The target is a VOC family protein from Chloroflexota, and the sequence used may be a single domain of it. Its binding site is a patch of strands bordered by loops.

Target sequence: MMGRLSHFEITADDPDRAAEFYRKAFGWELKDWGGPFKYILATTGPKDQAGIDGAIMPRHDTKQAVINTISVDSWEAGARAVSEAGGNVLTEKNAIPGLGYTAYCRDTEGNVFGIFQADETAALAAAPAGAVQEKPTPS

Starting minibinder, 94 residues: NPEREAFLSMLKKRAKFLSKKKDKEARFFFMQLMVNNFYLFQKMLEKKYGKDDKEANKFLDKLFEFLKGVIDKEFSGDPKYYNYDLSRLKKRRQ

Predicted structure:
């Protein structure tokens, strides 16, 4: 389903401080992803209510407070649409194993946003053939 | 190991592309994706072989040194990147 916003990232000078604000004000569930880049996952409500989830991350660009992610049916078609509309695709196609493919882009106003193709068979370039290889084989 | 060689090749290709990129925001996001991919690859190897597998850890150490070299060259001295904690990639996963 191309074109729907499905994720957001709030940039902050102090991500832990920002996370505490949203927890106190709105009851968000905030969880540090635990990776090498500070990235606090934000669950903004129950899964059975309308809305989207997101994250809080360090500020790196003083002009942009929020980075939206747009779901696309095809990463390639989405990337092409960005370029044809006058934007830029800033990164190569990136796999998030088991979830899908993403890239960061810039629109004609200079805003960074993400595109994301959901694909439960997504694998890192170095990974064996997708989810099928995760099933046990003798060896 | 073809899996490991493919991942290393992908990282080298991305590092080469990153080194030619003039756009500061693109460099930041490209590097973020590289670091996160290494972390996810590390987690995949840990799940498949356990945290104490010598050959997997030796390979991960090699990749870590490569990635650290790229990051140090591209972002050394920029205070906005103090939140990168690359030691989580090399030493221990708790």
């Amino acid at each position: 389903m191309m074109g729907r916003l499905s994720h957001f990232e709030i940039t902050a000078d102090d991500p832990d401080r920002a996370a505490e604000f949203y927890r106190k004000a709105f009851g968000w569930e905030l969880k540090d992803w635990g990776g090498p880049f500070k990235y606090i996952l934000a669950t903004t409500g129950p899964k059975d209510q309308a809305g989207i989830d997101g994250a809080i991350m360090p500020r790196h660009d003083t002009k942009q407070a929020v980075i939206n992610t747009i779901s696309v049916d095809s990463w390639e078609a989405g990337a092409r649409a960005v370029s044809e509309a006058g934007g830029n695709v800033l990164t190569e196609k990136n796999a998030i194993p088991g979830l899908g493919y993403t890239a960061y882009c810039r629109d004609t106003e200079g805003n960074v946003f993400g595109i994301f193709q959901a694909d439960e068979t997504a694998a890192l370039a170095a990974a064996p053939a997708g989810a099928v290889q995760e099933k046990p084989t003798p060896s | 190991n073809p899996e490991r060689e493919a991942f290393l090749s992908m990282l080298k290709k991305r590092a080469k592309f990153l080194s030619k990129k003039k756009d500061k925001e693109a460099r930041f996001f490209f590097m973020q994706l590289m670091v996160n991919n290494f972390y996810l690859f590390q987690k995949m190897l840990e799940k498949k072989y356990g945290k104490d597998d010598k050959e997997a850890n030796k390979f991960l150490d090699k990749l870590f040194e490569f990635l650290k070299g790229v990051i140090d060259k591209e972002f050394s001295g920029d205070p906005k990147y103090y939140n990168y904690d690359l030691s989580r990639l090399k030493k221990r996963r708790q």

The target's strands present Asn94, Tyr104, Arg106 and Val112, while its loops contribute Trp33 to Phe37, His60 to Thr62, Leu90 to Lys93, and Leu124. Helix 2 of the binder made most of the contacts, with support from helices 1 and 4. All structures and binding effects here were predicted by a model, and none was measured experimentally. Each design was made from, and compared with, the best one so far, called the parent sequence.

## Design 1: Arg88 to Gly

Mutating Arg88 to Gly in binder helix 4 was computed to be unfavorable. Arginine had rested against target Gly35 and hydrogen bonded to its backbone. Without that side chain, the binder could not be placed reliably. Glycine may also have loosened the helix.

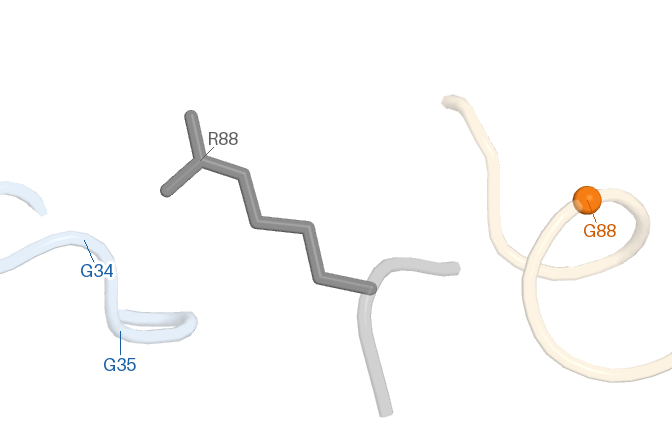
Arg88 to Gly, overlaid on the parent's pose, with the old side chain in gray, the new residue in orange and target Gly34 and Gly35 in blue. In every panel, a dashed line is a polar contact in that particular model; the text counts only contacts that most of the models share.

## Design 2: Lys21 to Leu

With Lys21 changed to Leu in a binder loop, predicted affinity fell. Lysine had only grazed target Leu90, yet the model found no dependable binding position for the mutant. So faint a contact does not explain the loss.

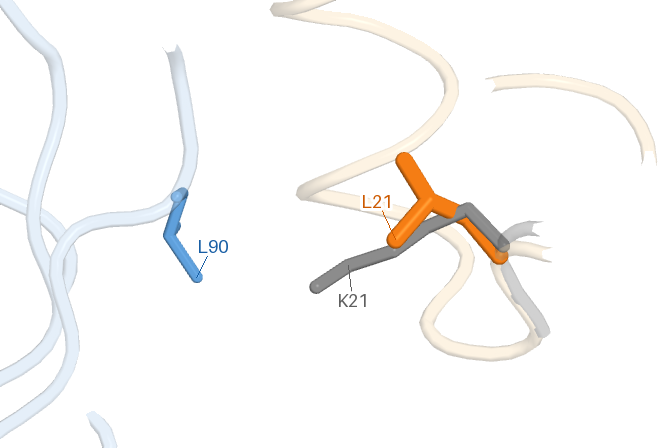
Lys21 to Leu, shown with target Leu90.

## Design 3: Tyr39 to Gly

Tyr39 to Gly, in binder helix 2, was predicted to be severely damaging. The tyrosine ring had lain against target Trp33, Gly35 and Pro36, and the modelled complex became uncertain without it. Glycine probably left this surface uncovered while making the main binding helix more flexible.

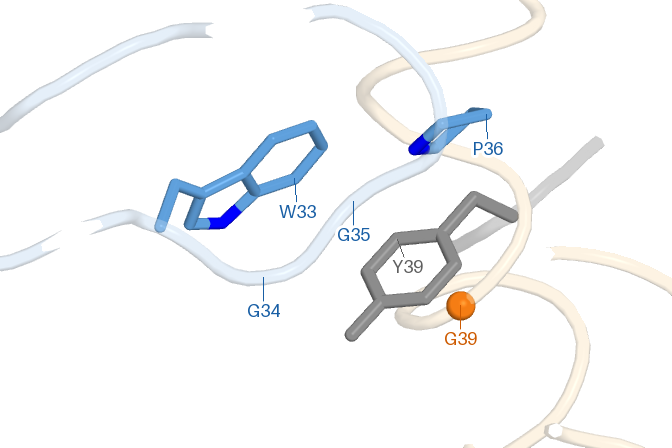
Tyr39 to Gly, overlaid on the parent's pose, with target Trp33, Gly34, Gly35 and Pro36.

## Design 4: Asp23 to Tyr

Changing loop residue Asp23 to Tyr made the binder far less likely to bind, by the model. Aspartate had formed a salt bridge with target Arg106, which a bulky, neutral ring cannot reproduce. Losing that charge pair may be why no convincing complex emerged.

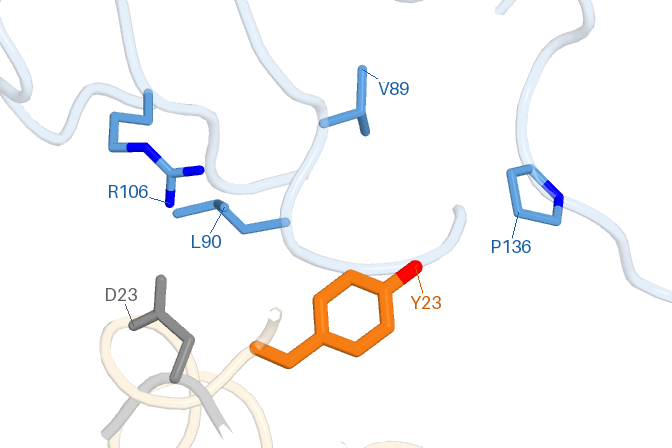
Asp23 to Tyr among target Val89, Leu90, Arg106 and Pro136.

## Design 5: Phe29 to Val

Phe29 to Val, in binder helix 2, was predicted to be tolerated, with no real gain, so the parent sequence was retained. Phenylalanine had sat against target His60, Ile67, Tyr104 and Val112. Valine kept the last two and reached target Leu90 as the binder shifted. Binder Glu25 gave up its salt bridge to target Arg106, but moved away from the like charge of Asp61 and hydrogen bonded to Thr62. These exchanges may have roughly cancelled.

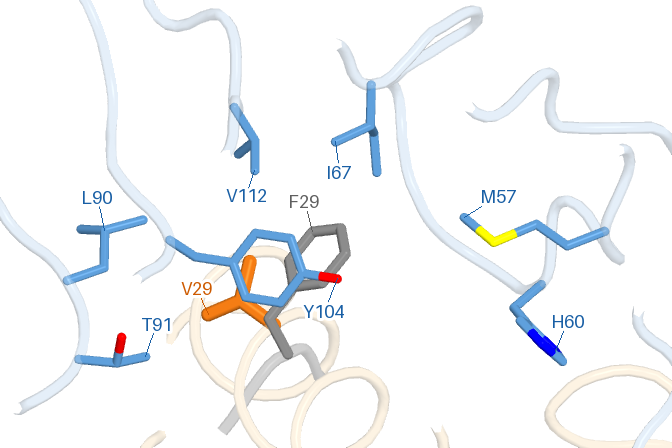
Phe29 to Val, with target residues including His60, Ile67, Leu90, Tyr104 and Val112.

## Design 6: Lys80 to Asn

The predicted effect of Lys80 to Asn, in binder helix 4, was negative. Lysine had made no lasting contact with the target, so the contacts do not explain why the mutant's placement was doubtful. A longer-range attraction involving the positive charge may have been lost.

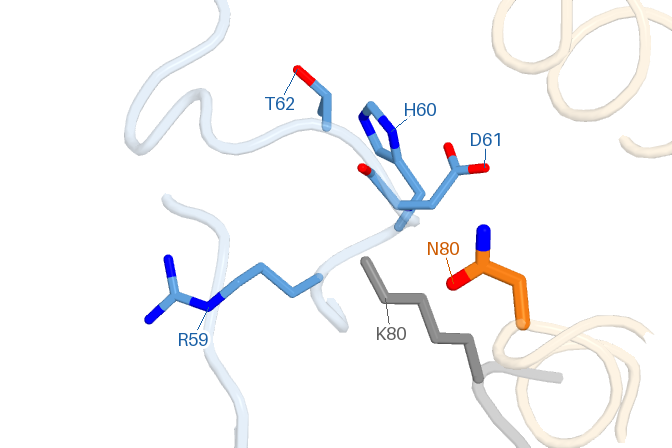
Lys80 to Asn, shown with target Arg59, His60, Asp61 and Thr62.

## Design 7: Arg92 to Val

With Arg92 mutated to Val in binder helix 4, predicted affinity rose, and this design became the parent sequence. Arginine had lacked a consistent partner, whereas valine settled against target Gly35 and Pro36. A compact, nonpolar side chain seems to suit this uncharged stretch of loop. Binder Asn36 and Arg88 also gained contact with target Phe37, although binder Asp85 and Leu89 let go of Pro36.

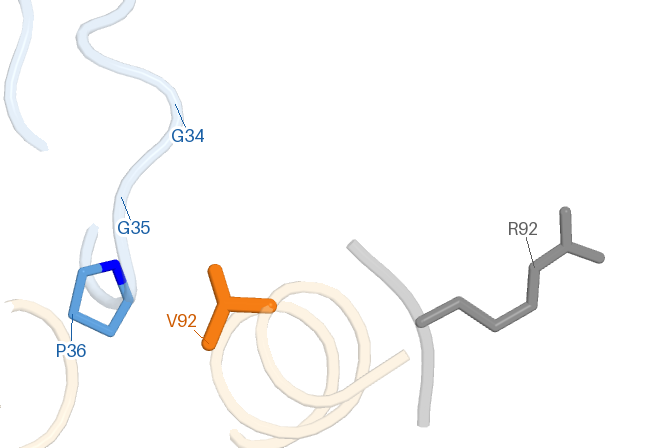
Arg92 to Val beside target Gly34, Gly35 and Pro36, with the earlier binder overlaid on the new pose.

## Design 8: Glu3 to Trp

Glu3 to Trp, in binder helix 1, was computed to be highly unfavorable. Glutamate had only brushed target Ala126, and the tryptophan mutant had no trustworthy position on the target. The contacts offer little explanation for so large an effect.

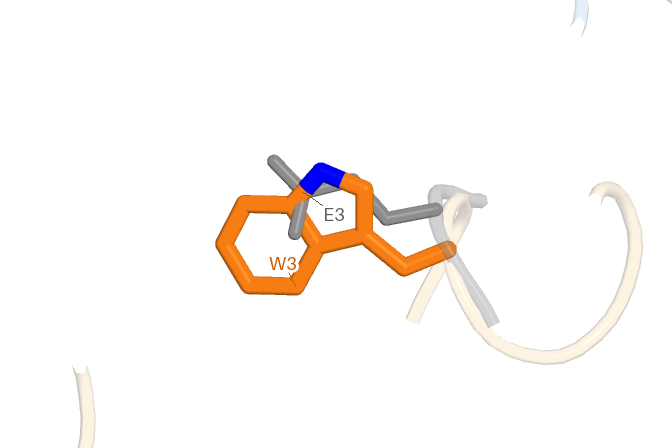
Glu3 to Trp, overlaid on the parent's pose, with no target residue near enough to draw.

## Design 9: Lys80 to Arg

Lys80 to Arg, in binder helix 4, left predicted affinity about level and was not carried forward. Lysine in this parent lightly touched target Asp61, while arginine found no stable partner. Since asparagine had fared worse in Design 6, a long, positively charged side chain may be what matters here.

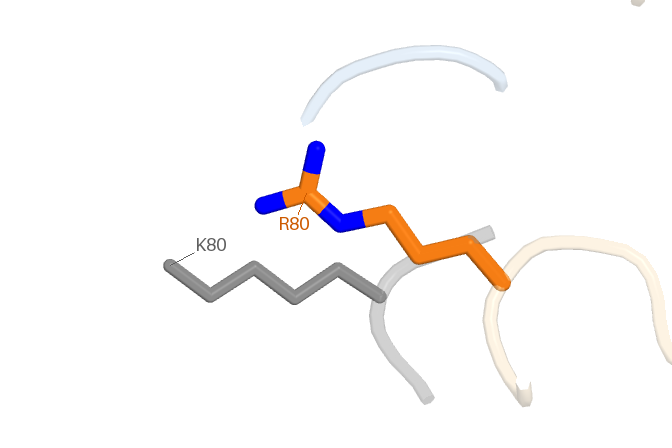
Lys80 to Arg, with no target residue within drawing distance.

## Design 10: Arg88 to Gly with Val92

Arg88 to Gly, now made in the helix 4 that carried Val92, had a negative predicted effect. In this parent, arginine formed a salt bridge with target Asp32 and lay along Pro36, Phe37 and the like-charged Lys38. Glycine kept none of these contacts, and binder Val92 also came away from target Gly35 and Pro36. Arg88 may therefore help hold the helix against this loop.

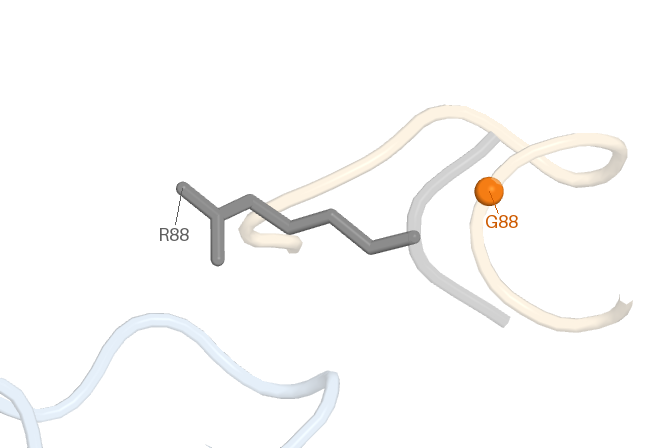
Arg88 to Gly, with the earlier binder overlaid on the new pose and no target residue close enough to show.

## Design 11: Asn37 to Phe

Predicted affinity fell steeply when Asn37 was mutated to Phe in binder helix 2. Asparagine had hydrogen bonded to target Asn94 while touching Leu124, and the mutant could not be docked with any certainty. Phenylalanine cannot make that hydrogen bond and may be too large for the space.

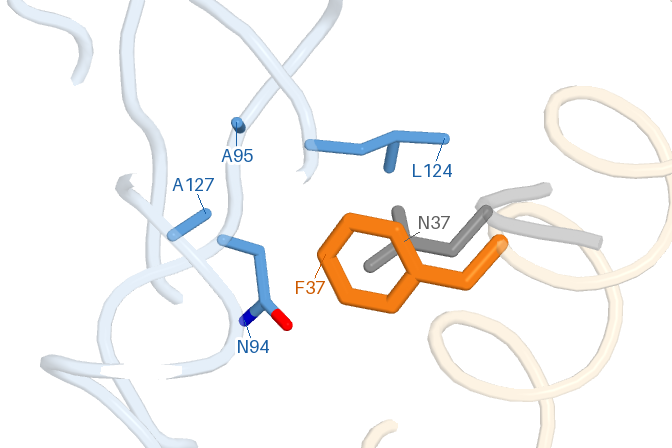
Asn37 to Phe among target Asn94, Ala95, Leu124 and Ala127.

## Design 12: Phe41 to Arg

Phe41 to Arg, in binder helix 2, was predicted to be damaging. Both side chains leaned on target Leu124, but a flexible, charged arginine is probably a poorer partner for leucine than an aromatic ring is. Binder Asn36 also lost contact with target Phe37.

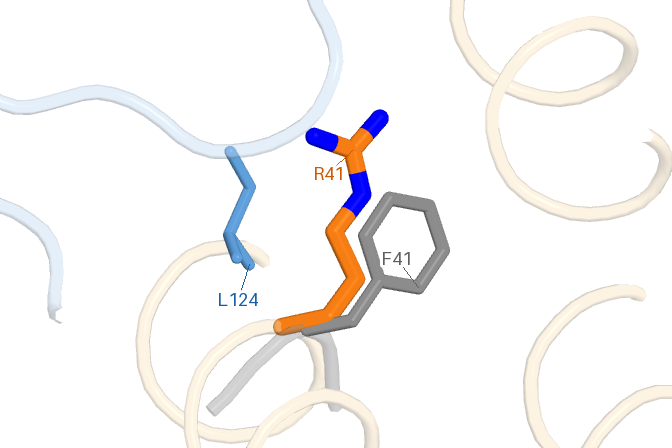
Phe41 to Arg next to target Leu124.

## Design 13: Phe28 to Arg

By the model, Phe28 to Arg in helix 2 made the binder much less likely to bind. The ring had rested on target His60, whereas arginine only skimmed that residue and its neighbors. The binder shifted, and its Phe29 also lost hold of His60. Repulsion from target Arg59 may have added to the cost of the lost packing.

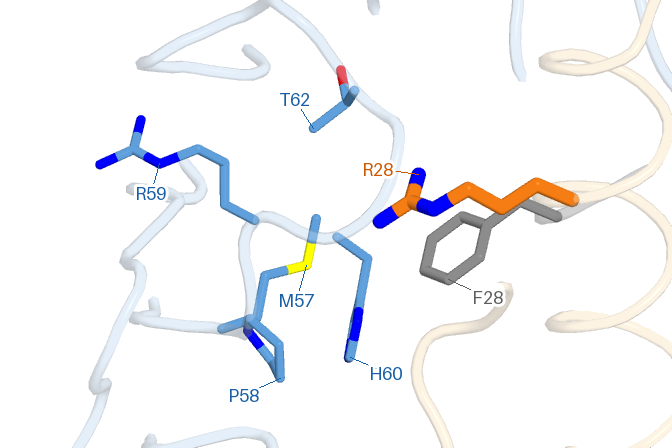
Phe28 to Arg, with target Met57, Pro58, Arg59, His60 and Thr62.

## Design 14: Phe30 to Thr

Phe30 to Thr, in binder helix 2, was predicted to be strongly advantageous and joined Val92 in the parent sequence. Phenylalanine had pressed against target Thr91 and Glu92, while threonine made only glancing contact with Leu90 and Thr91. Binder Phe17 now reached target Thr91, and binder Phe28 and Asn36 met target Phe37 and Trp33, respectively. Some contacts went, including that of binder Leu33 with target Tyr104. The smaller, more polar residue may have let its neighbors seat better.

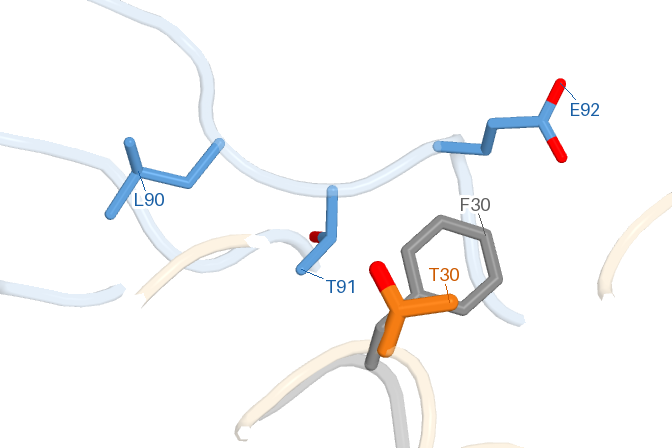
Phe30 to Thr beside target Leu90, Thr91 and Glu92.

## Design 15: Thr30 to Leu

Mutating the binder's new Thr30 to Leu had a strongly negative predicted effect, so threonine stayed. Its light touch on target Leu90 and Thr91 gave way to a complex the model could not define. Both leucine and phenylalanine fared much worse than threonine, which suggests that bulky hydrophobic groups fit poorly here.

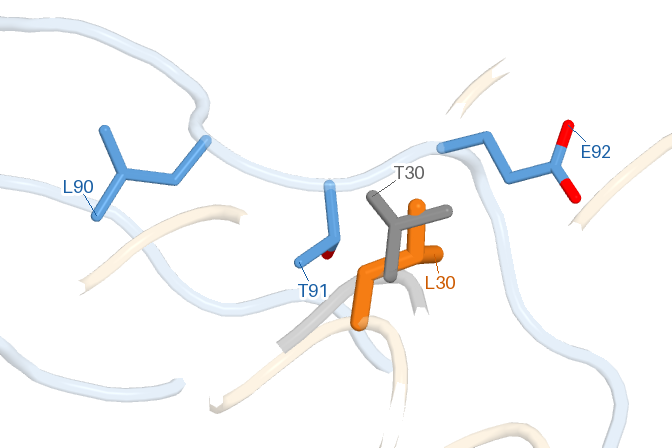
Thr30 to Leu beside target Leu90, Thr91 and Glu92.

## Design 16: Asp85 to Phe

Asp85 to Phe, in binder helix 4, was computed to be favorable and was kept. In this parent, Asp85 met target Pro36 through a hydrogen bond between backbones, which made no use of its charge. Phenylalanine instead lay against target Phe37, as binder Val35 and Asn36 now did, plausibly burying more of that ring. Charges around target Asp61 also became better matched: binder Lys80 formed a salt bridge with it, and binder Glu25 was no longer close.

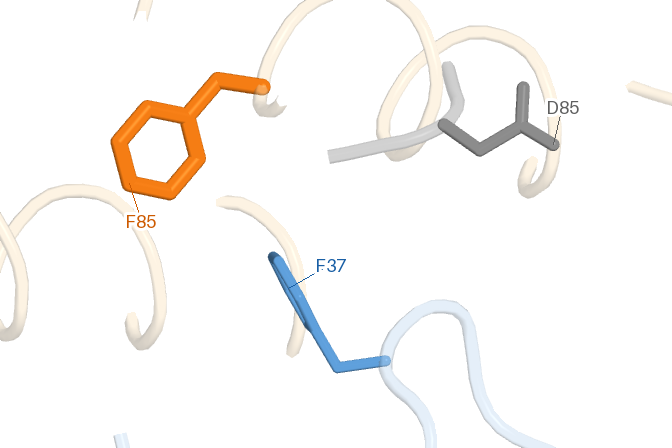
Asp85 to Phe beside target Phe37, with the earlier binder overlaid on the new pose.

## The best design

Design 16 was the best overall, combining Arg92 to Val, Phe30 to Thr and Asp85 to Phe. By the model, it was far more likely to bind than the starting design, and its interface was predicted with confidence.

Final sequence: NPEREAFLSMLKKRAKFLSKKKDKEARFFTMQLMVNNFYLFQKMLEKKYGKDDKEANKFLDKLFEFLKGVIDKEFSGDPKYYNYFLSRLKKVRQ

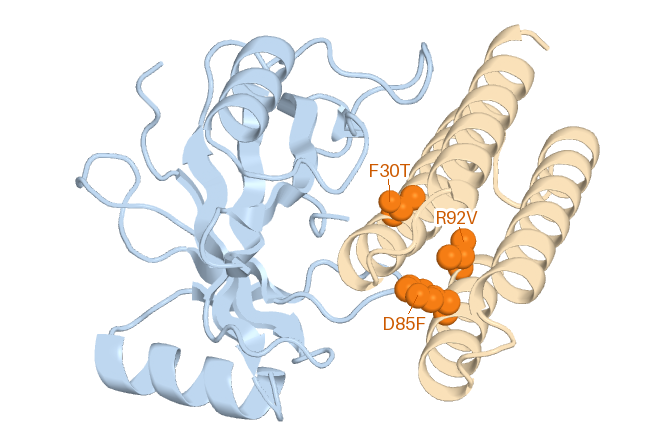
The whole final complex, with the target in pale blue, the binder in pale orange and the side chains that differ from the start as orange spheres.

## What this target wants from a binder

The predictions favored broad coverage of the target loop from Trp33 to Phe37. On the binder, this meant aromatic rings at positions 39 and 85, a compact nonpolar residue at 92 and the long arginine at 88. Elsewhere they favored phenylalanine over arginine at binder positions 28 and 41, facing target His60 and Leu124.

The favored polar pairings were binder Asp23 with target Arg106, binder Asn37 with target Asn94, and a positive charge at binder position 80 near target Asp61. Binder Arg14 also tied helix 1 to target Glu92, Lys93 and Asn94, though it was never varied. Binder position 30 did best with a small, polar threonine, while position 29 accepted either phenylalanine or valine.

The predictions argued against glycine at binder positions 39 and 88, and against bulky hydrophobic residues at 23, 30 and 37. Hydrophobic replacements for the binder's peripheral Glu3 and Lys21 were also disfavored, for reasons the contacts did not reveal.